The target was a DUF4440 domain-containing protein from Hyphomonadaceae.

Target sequence: MPDFSDIWDIEKQLWTGPAEEYDRLMAPHCVMVFPLPAGILKREKIIETVKLAPRWDHVEFDSETAVQSGEGTVTLAYVGRCLKDHDTYEAYCSSTYVKSDKGWQIVQHQQTPA

Starting nanobody, numbered sequentially rather than by an antibody scheme: QVQLVETGGGLVQAGGSLRLSCAASGNISSIKVMGWFRQAPGKQRELVAAIYSSGSTNYADSVKGRFTISRDNTKGSVYLQMNSLKPEDTAVYYCAALTGHIFRSSDLYWGRGTQVTVSS

The predicted pose of the binder on its target:
């Protein structure tokens, strides 16, 4: 079975890491879909939001599934469970990555709150 | 819904000081973090300072020790005291507020910006 551990590491970095990681790890035409009121966000607004927002202290993934389509596209599906101080959050998530000269970059993410 | 209005920008000589103010109105109880960004011509907008509902603060490395963010929760106001200003601090400064949390029902609000120009 292919080992997607590097892509799963990137996924965790996008939940907990600083905005500089987003600038490097997002493809130019990334779109993300969040629960309202955020809704559908594109690259610039994603980065600006992450720059201001406190980052999750910890994230755990469960029910991890990865599907590769050809050599250059991987879709992740998982349950994310996040913690910041006493604030917790759980969502069913998907993310799509494409391979570029800079490595794997995210092009799509979506959350369905549990 | 949150509205943000910045004041306090202007022209100042290098080594001088300015104090920026941002007044928030509307549903200010929903705000989890407020902060200041700046954008110089031809550059990306960058975070300068943030202050969280906990009272914790965060500063860009380039302004640590020179800038101080503070707030008055009763008025929904945030302030940026800028000391020892340098020509590279020249930019439009934007107040920003975030309700909720990223990856969980957050929304990001911006002010219209205030120009800060630091002459040598």
């Amino acid at each position: 079975m292919p080992d997607f551990s590097d892509i799963w590491d990137i996924e965790k970095q996008l939940w907990t890491g600083p905005a500089e990681e987003y600038d490097r790890l997002m493809a130019p035409h990334c779109v993300m879909v969040f629960p309202l009121p955020a809704g559908i966000l594109k690259r610039e607004k994603i980065i600006e939001t992450v720059k201001l927002a406190p980052r999750w202290d910890h994230v755990e993934f469960d029910s991890e599934t990865a599907v590769q389509s050809g050599e250059g596209t991987v879709t992740l599906a998982y349950v994310g469970r996040c913690l910041k101080d006493h604030d917790t959050y759980e969502a069913y998530c998907s993310s799509t990555y494409v391979k570029s000269d800079k490595g794997w970059q995210i092009v799509q993410h979506q959350q369905t709150p549990a | 819904q949150v509205q943000l209005v910045e004041t306090g920008g202007g022209l100042v000589q290098a080594g001088g000081s300015l104090r920026l103010s941002c007044a928030a109105s509307g549903n200010i109880s929903s705000i989890k973090v407020m902060g200041w960004f700046r954008q110089a011509p031809g550059k990306q907008r960058e975070l300068v300072a943030a202050i969280y509902s906990s009272g914790s603060t965060n500063y860009a490395d380039s302004v640590k020790g020179r800038f101080t963010i503070s707030r008055d929760n009763t008025k929904g106001s945030v302030y940026l005291q800028m000391n020892s200003l340098k020509p590279e601090d020249t930019a439009v400064y934007y107040c920003a507020a975030l309700t909720g949390h990223i990856f969980r029902s957050s929304d990001l609000y911006w002010g219209r910006g205030t120009q800060v120009t630091v002459s040598s």

Every structure and every effect on binding here was computed by a predictive model, not measured.

## Design 1: Tyr52Asn

We began in the binder's CDR2 with Tyr52Asn, replacing a tyrosine that only grazed the target's Leu52 and Pro54. Predicted affinity decreased, and the edit was dropped. The complex could not be modelled reliably, so there were no new contacts to explain the loss.

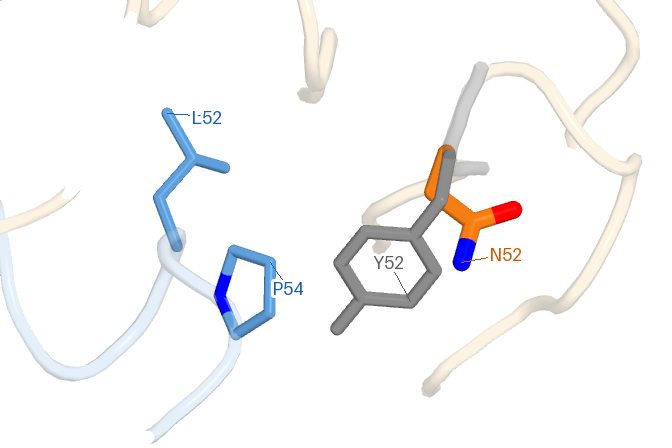
Tyr52Asn beside target Leu52 and Pro54, with the old side chain in gray, the new one in orange and target residues in blue. These views use one predicted model apiece and draw its polar contacts as dashes; the discussion ignores those that don't recur across predictions.

## Design 2: His101Leu and Ile102Thr

His101Leu and Ile102Thr came together in CDR3. His101 had rested against target Pro54 and Trp56, hydrogen bonding to the proline's backbone. Ile102 had touched target Thr49, Val50 and Ala53, while its backbone bonded to Trp56.

The pair ranked lower than the starting nanobody and gave no trustworthy pose. Losing either histidine's hydrogen bond or isoleucine's nonpolar surface could have been responsible.

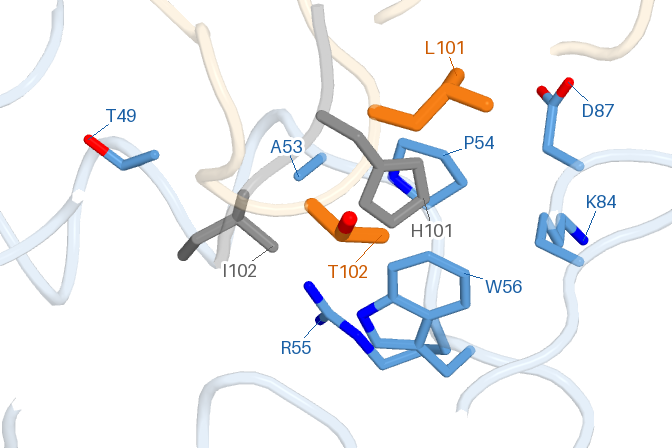
His101Leu and Ile102Thr among target residues including Thr49, Ala53, Pro54 and Trp56.

## Design 3: Arg104Lys

Arg104Lys changed a CDR3 arginine that lay against target Trp56 and Tyr89 and formed a salt bridge with Asp87. Predicted affinity was essentially unchanged, so arginine stayed.

Lysine kept both aromatic contacts and traded the salt bridge for a hydrogen bond to the backbone of target Thr88, while neighboring binder residues lost contacts with target His109 and Leu36. The salt bridge was apparently replaceable.

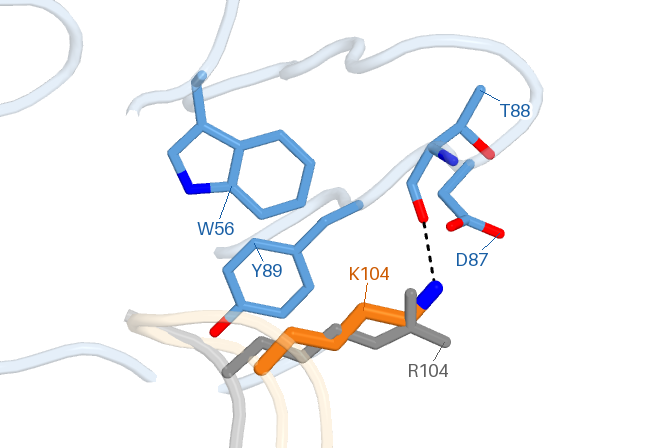
Arg104Lys with target Trp56, Asp87, Thr88 and Tyr89.

## Design 4: Ala50Ile and Arg104His

Arg104His replaced the same arginine, alongside Ala50Ile in CDR2, where alanine had just brushed target Leu52. This design was expected to be a weaker binder than the start. With no dependable structure and both edits made at once, neither could be singled out.

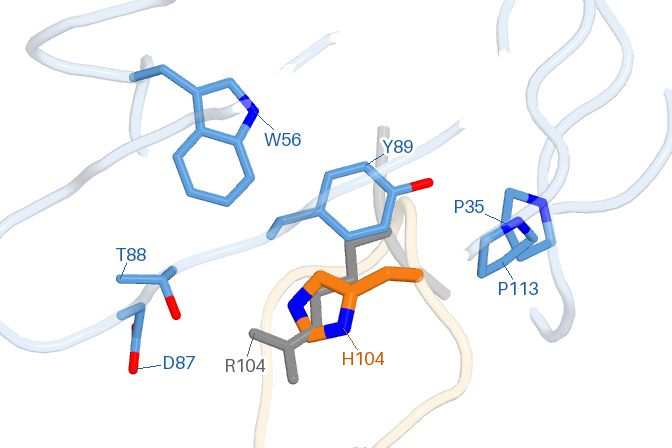
Arg104His near target residues including Trp56, Asp87 and Tyr89.

## Design 5: Tyr52Trp

Tyr52Trp enlarged the CDR2 ring that skimmed target Leu52 and Pro54. The design was inferior by the score, and its placement was uncertain. Since both a smaller and a larger residue had lost to tyrosine, its particular shape may have mattered more than its light contacts suggested.

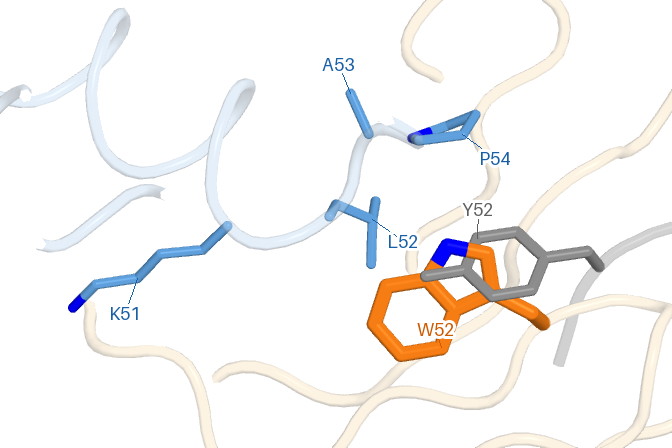
Tyr52Trp beside target Lys51, Leu52, Ala53 and Pro54.

## Design 6: Ala96Val

At the base of CDR3, Ala96Val added bulk to a residue in marginal contact with target Leu52. The nanobody was predicted to bind more weakly, leaving the start as the best design so far. Branched valine may have crowded the loop's base, though no reliable pose was available to show it.

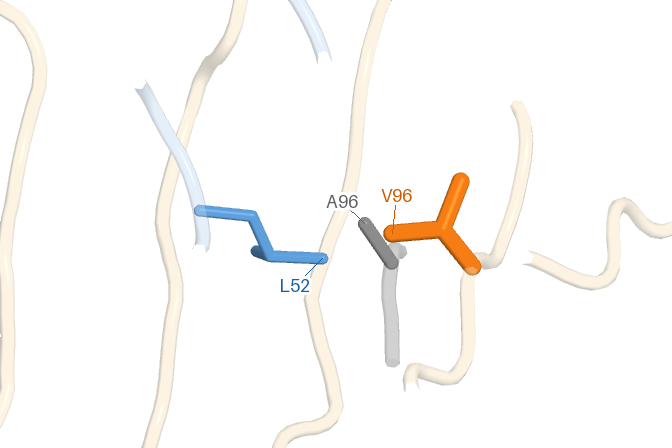
Ala96Val next to target Leu52.

## Design 7: Val33Ser

In CDR1, Val33Ser put a small polar residue where valine had leaned on target Leu52. Predicted affinity increased, and this became the best design so far.

Serine hydrogen bonded to the backbone of target Leu52. Binder Tyr52 also gained a bond to the backbone of target Lys51, although His101 lost its packing against target Pro54. This stretch of the target probably offered backbone groups that a hydroxyl could satisfy and valine could not.

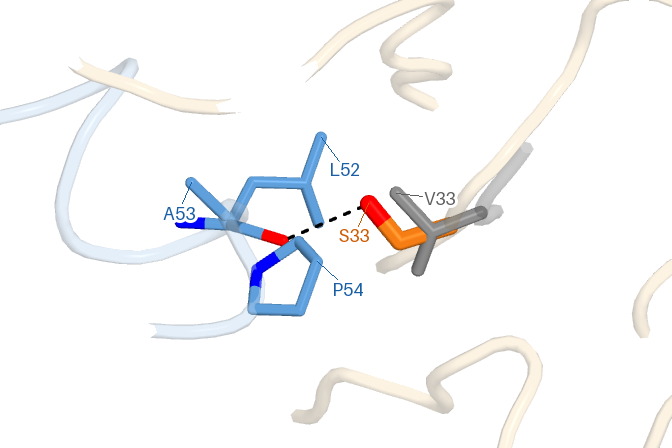
Val33Ser with target Leu52, Ala53 and Pro54.

## Design 8: His101Tyr

With Ser33 in place, His101Tyr changed a CDR3 histidine that now touched target Trp56 and Lys84. The design ranked about level with the best design so far and was not kept.

Tyrosine retained those contacts, reached target Pro54 and Asp87, and hydrogen bonded to the aspartate. Binder Tyr52, however, lost its bond to target Lys51, which may have offset the gain.

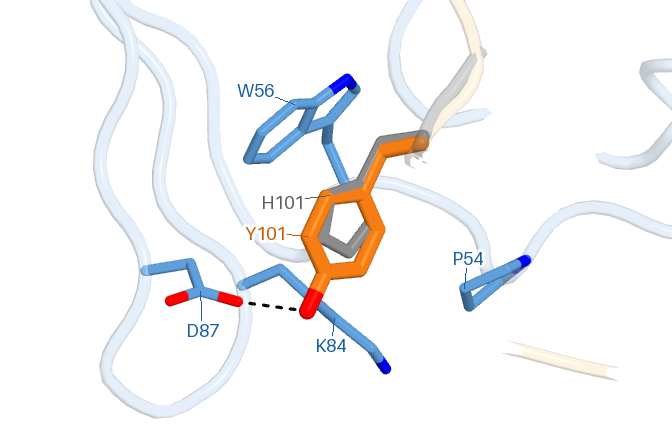
His101Tyr with target Pro54, Trp56, Lys84 and Asp87.

## Design 9: His101Tyr and Ile102Ala

His101Tyr returned with Ile102Ala, which trimmed the side chain lying against target Thr49, Val50 and Ala53. The combination was predicted to bind more tightly, and both edits were carried forward.

Tyr101 made the same contacts as in the previous design. Ala102 kept target Val50 and the backbone bond to Trp56. Around them, binder Leu98 replaced Leu108 against target Thr49, Ser105 met target Pro35, and Phe103 left target Tyr22. Because tyrosine alone had been neutral, alanine seemed to make the difference, at least beside Tyr101, perhaps by letting the loop settle more comfortably.

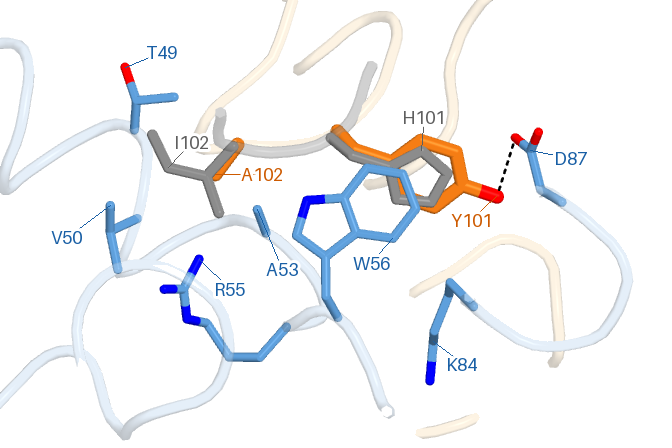
His101Tyr and Ile102Ala among target residues including Thr49, Val50, Trp56, Lys84 and Asp87.

## Design 10: Arg104Gly

Arg104Gly removed a side chain that still lay on target Trp56 and Tyr89 but no longer formed a salt bridge with Asp87. The result ranked higher and became the best design so far.

Glycine made only glancing contacts with target Phe34, Pro35, Ala38, Tyr89 and Gln111. Next door, the backbone of binder Phe103 gained a hydrogen bond to target Trp56, while Ser105 left target Pro35. The benefit was probably indirect: glycine takes little room and allows backbone angles that other residues resist.

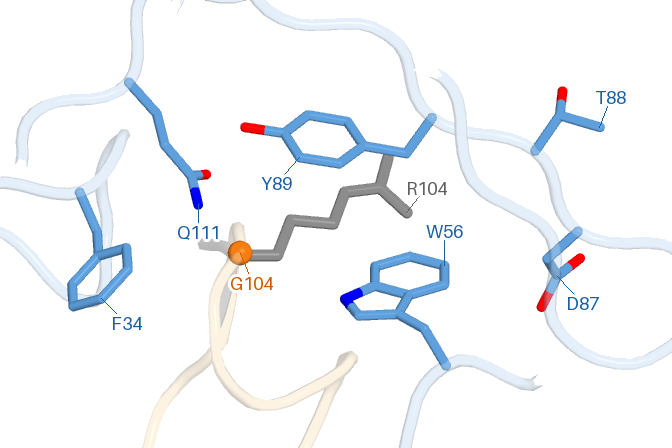
Arg104Gly near target residues including Phe34, Trp56, Tyr89 and Gln111.

## Design 11: Phe103Pro

Phe103Pro replaced the CDR3 ring nestled among target Leu14, Trp15, Met32, Phe34 and His109, at a position whose backbone bonded to Trp56 and Gln111. Predicted affinity decreased sharply.

Of those target partners, proline kept only Trp15, Phe34 and Trp56, and the backbone bond from binder Ala102 shifted from target Trp56 to Arg55. Proline likely both underfilled this largely hydrophobic pocket and distorted the loop.

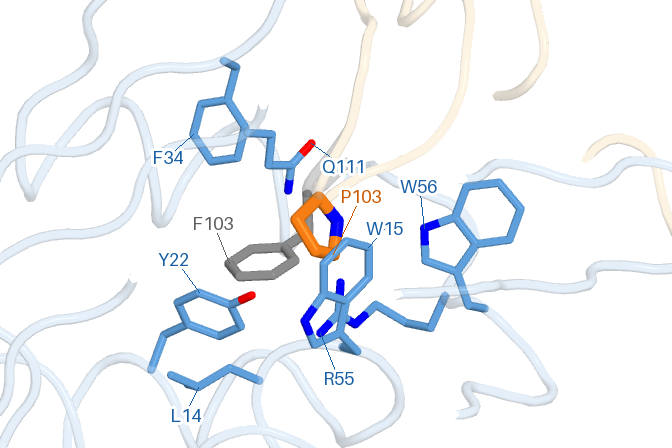
Phe103Pro among target residues including Leu14, Trp15, Phe34, Trp56 and Gln111.

## Design 12: Ser106Met

Further along CDR3, Ser106Met altered a residue joined to target Ala38 by a hydrogen bond between their backbones. By the score, it was inferior to the best design so far.

Methionine reached target Phe34, Ala38 and Thr49, but that bond disappeared, as did those from binder Phe103 to target Gln111 and from Ser105 to target Leu36. Accommodating the longer side chain apparently cost more than its packing returned.

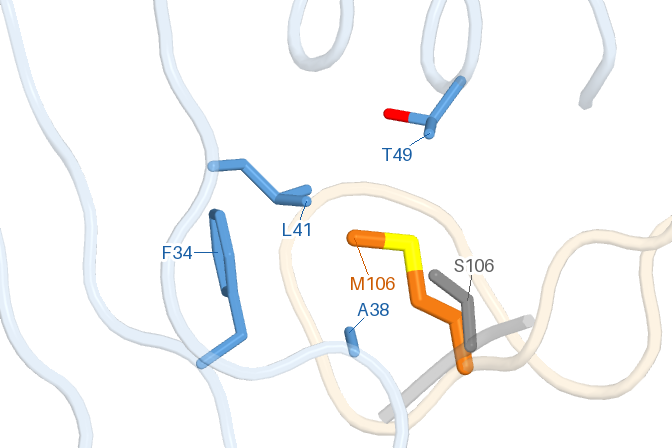
Ser106Met with target Phe34, Ala38, Leu41 and Thr49.

## Design 13: Ser105Phe

Ser105Phe replaced the neighboring serine, which hydrogen bonded to the backbone of target Leu36. Weaker binding was predicted, so serine stayed.

The ring found target Trp56 and Tyr89 but could not supply serine's bond. The binder's backbone bonds to target Gln111 and Ala38 also vanished, although one to Arg55 appeared. Again, added bulk seemed to pull the loop out of register.

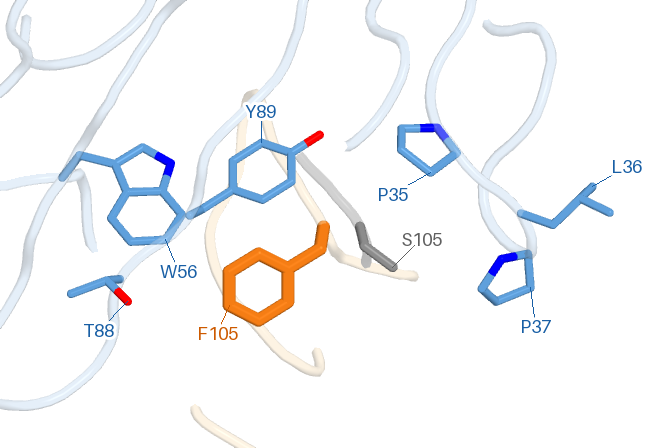
Ser105Phe near target residues including Leu36, Trp56 and Tyr89.

## Design 14: Ala102His

Ala102His enlarged the CDR3 alanine, which by now touched target Thr49 and Val50 and bonded through its backbone to Trp56. This design ranked far lower than the best design so far.

Histidine reached further, to target Tyr22, Phe34 and Ile46, yet the Trp56 bond was lost, along with binder Phe103's bond to target Gln111 and Leu108's contact with target Glu48. A rigid, polar ring probably fitted poorly in this mostly nonpolar space and displaced the backbone.

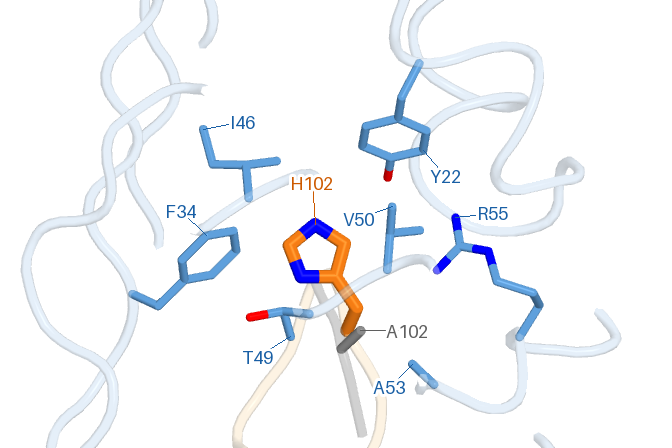
Ala102His among target residues including Tyr22, Phe34, Ile46, Thr49 and Val50.

## Design 15: Phe103Gly

Phe103Gly took away the ring that occupied the target pocket around Leu14, Trp15 and Phe34. The design was expected to be a weaker binder and was set aside.

Glycine scarcely reached target Phe34, Tyr89 and Gln111, although binder Gly104 picked up a backbone bond to Gln111. The emptied pocket likely explained the loss. That loss was smaller than with proline, perhaps because a flexible loop could partly adjust.

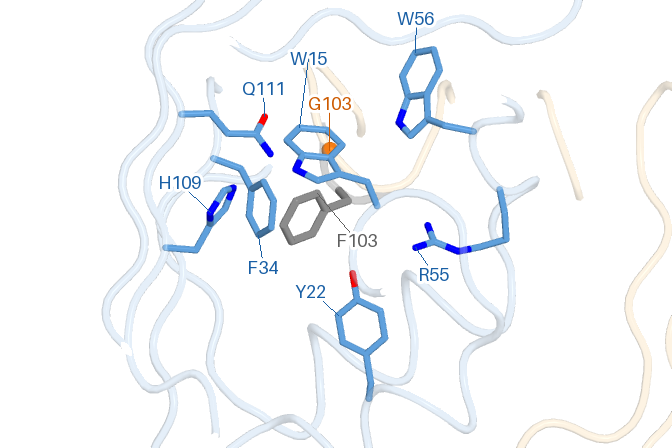
Phe103Gly with target residues including Trp15, Phe34, His109 and Gln111.

## Design 16: Tyr101Met

Tyr101Met exchanged the CDR3 tyrosine that spanned target Pro54, Trp56, Lys84 and Asp87. Predicted affinity decreased, and tyrosine was retained.

Methionine held on to target Trp56 and Lys84 but lost Pro54 and Asp87, including the hydrogen bond. This surface seemed to prefer a flat ring with a polar group, which both histidine and tyrosine had offered.

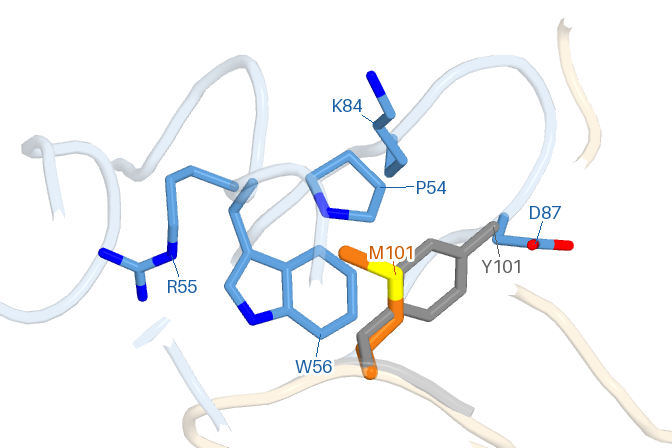
Tyr101Met with target Pro54, Arg55, Trp56, Lys84 and Asp87.

## Design 17: Gly104Asp

Gly104Asp put a side chain back where glycine had lightly brushed target residues such as Phe34 and Tyr89. It ranked lower than the best design so far.

Aspartate lay against target Trp56 and Tyr89, as arginine once had, while binder Phe103 lost its bond to Trp56 and Ser105 lost its bond to target Leu36. Glycine had now outranked residues of either charge, suggesting that room or flexibility mattered most here.

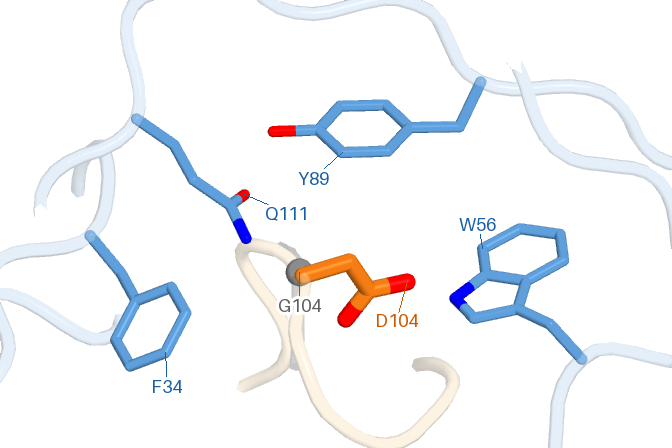
Gly104Asp with target Phe34, Trp56, Tyr89 and Gln111.

## Design 18: Phe103Leu and Ser106Leu

Phe103Leu and Ser106Leu changed both the pocket-filling ring and the serine whose backbone paired with target Ala38. The nanobody was predicted to bind much more weakly.

Leu103 stayed in the pocket but lost target Met32 and the Gln111 bond. Leu106 touched target Phe34 and Thr49 but gave up the Ala38 bond, and binder Ala102 lost its bond to target Trp56. Poorer filling and a displaced loop may have added together, though neither edit was tested alone.

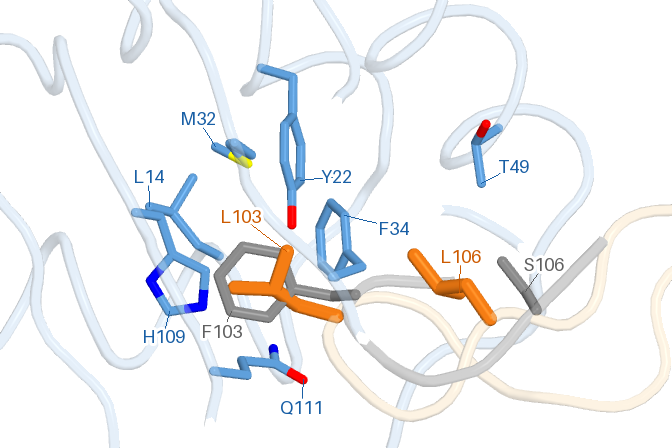
Phe103Leu and Ser106Leu among target residues including Leu14, Met32, Phe34, Thr49 and Gln111.

## What the predictions favored

The best design overall was design 10, carrying Val33Ser, His101Tyr, Ile102Ala and Arg104Gly. It ranked far higher than the start, and its interface was modelled with confidence.

Final sequence: QVQLVETGGGLVQAGGSLRLSCAASGNISSIKSMGWFRQAPGKQRELVAAIYSSGSTNYADSVKGRFTISRDNTKGSVYLQMNSLKPEDTAVYYCAALTGYAFGSSDLYWGRGTQVTVSS

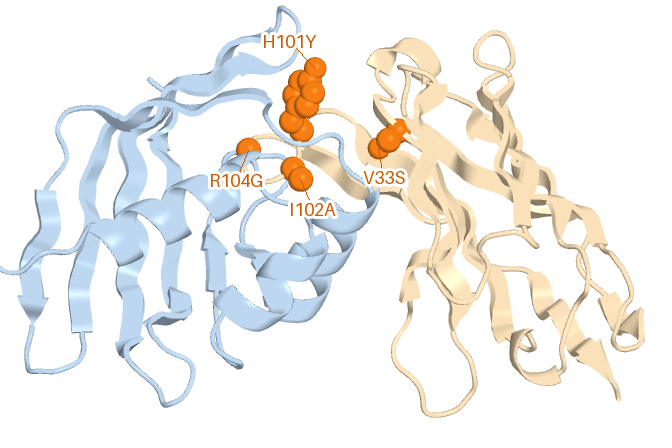
The whole final complex, with the target in pale blue, the binder in pale orange and the side chains that differ from the start as orange spheres.

Against this target, the predictions favored a CDR3 with two aromatic anchors among small residues. Binder position 103 wanted phenylalanine, filling the pocket of target Leu14, Trp15, Met32, Phe34 and His109. Position 101 suited a polar ring against target Trp56 and Lys84, with tyrosine also bonding to Asp87. Alanine at 102, glycine at 104 and serines at 105 and 106 appeared to let the loop hydrogen bond to target Trp56, Gln111, Leu36 and Ala38.

Outside that loop, the predictions favored a small hydroxyl side chain at binder position 33, facing the backbone of target Leu52, and tyrosine at binder position 52. Positions that were never edited also contributed contacts: framework Phe37, Arg45, Leu47 and Trp110 held the target helix bearing Glu48, Lys51 and Leu52, with salt bridges from binder Arg45 to target Glu48 and from CDR1 Lys32 to target Asp87.

The predictions argued against removing either aromatic anchor, especially with proline at 103, and against histidine at 102, valine at 96 or larger side chains at 104 through 106. In CDR3, extra side-chain packing repeatedly ranked lower when it came at the expense of the loop's hydrogen bonds to the target.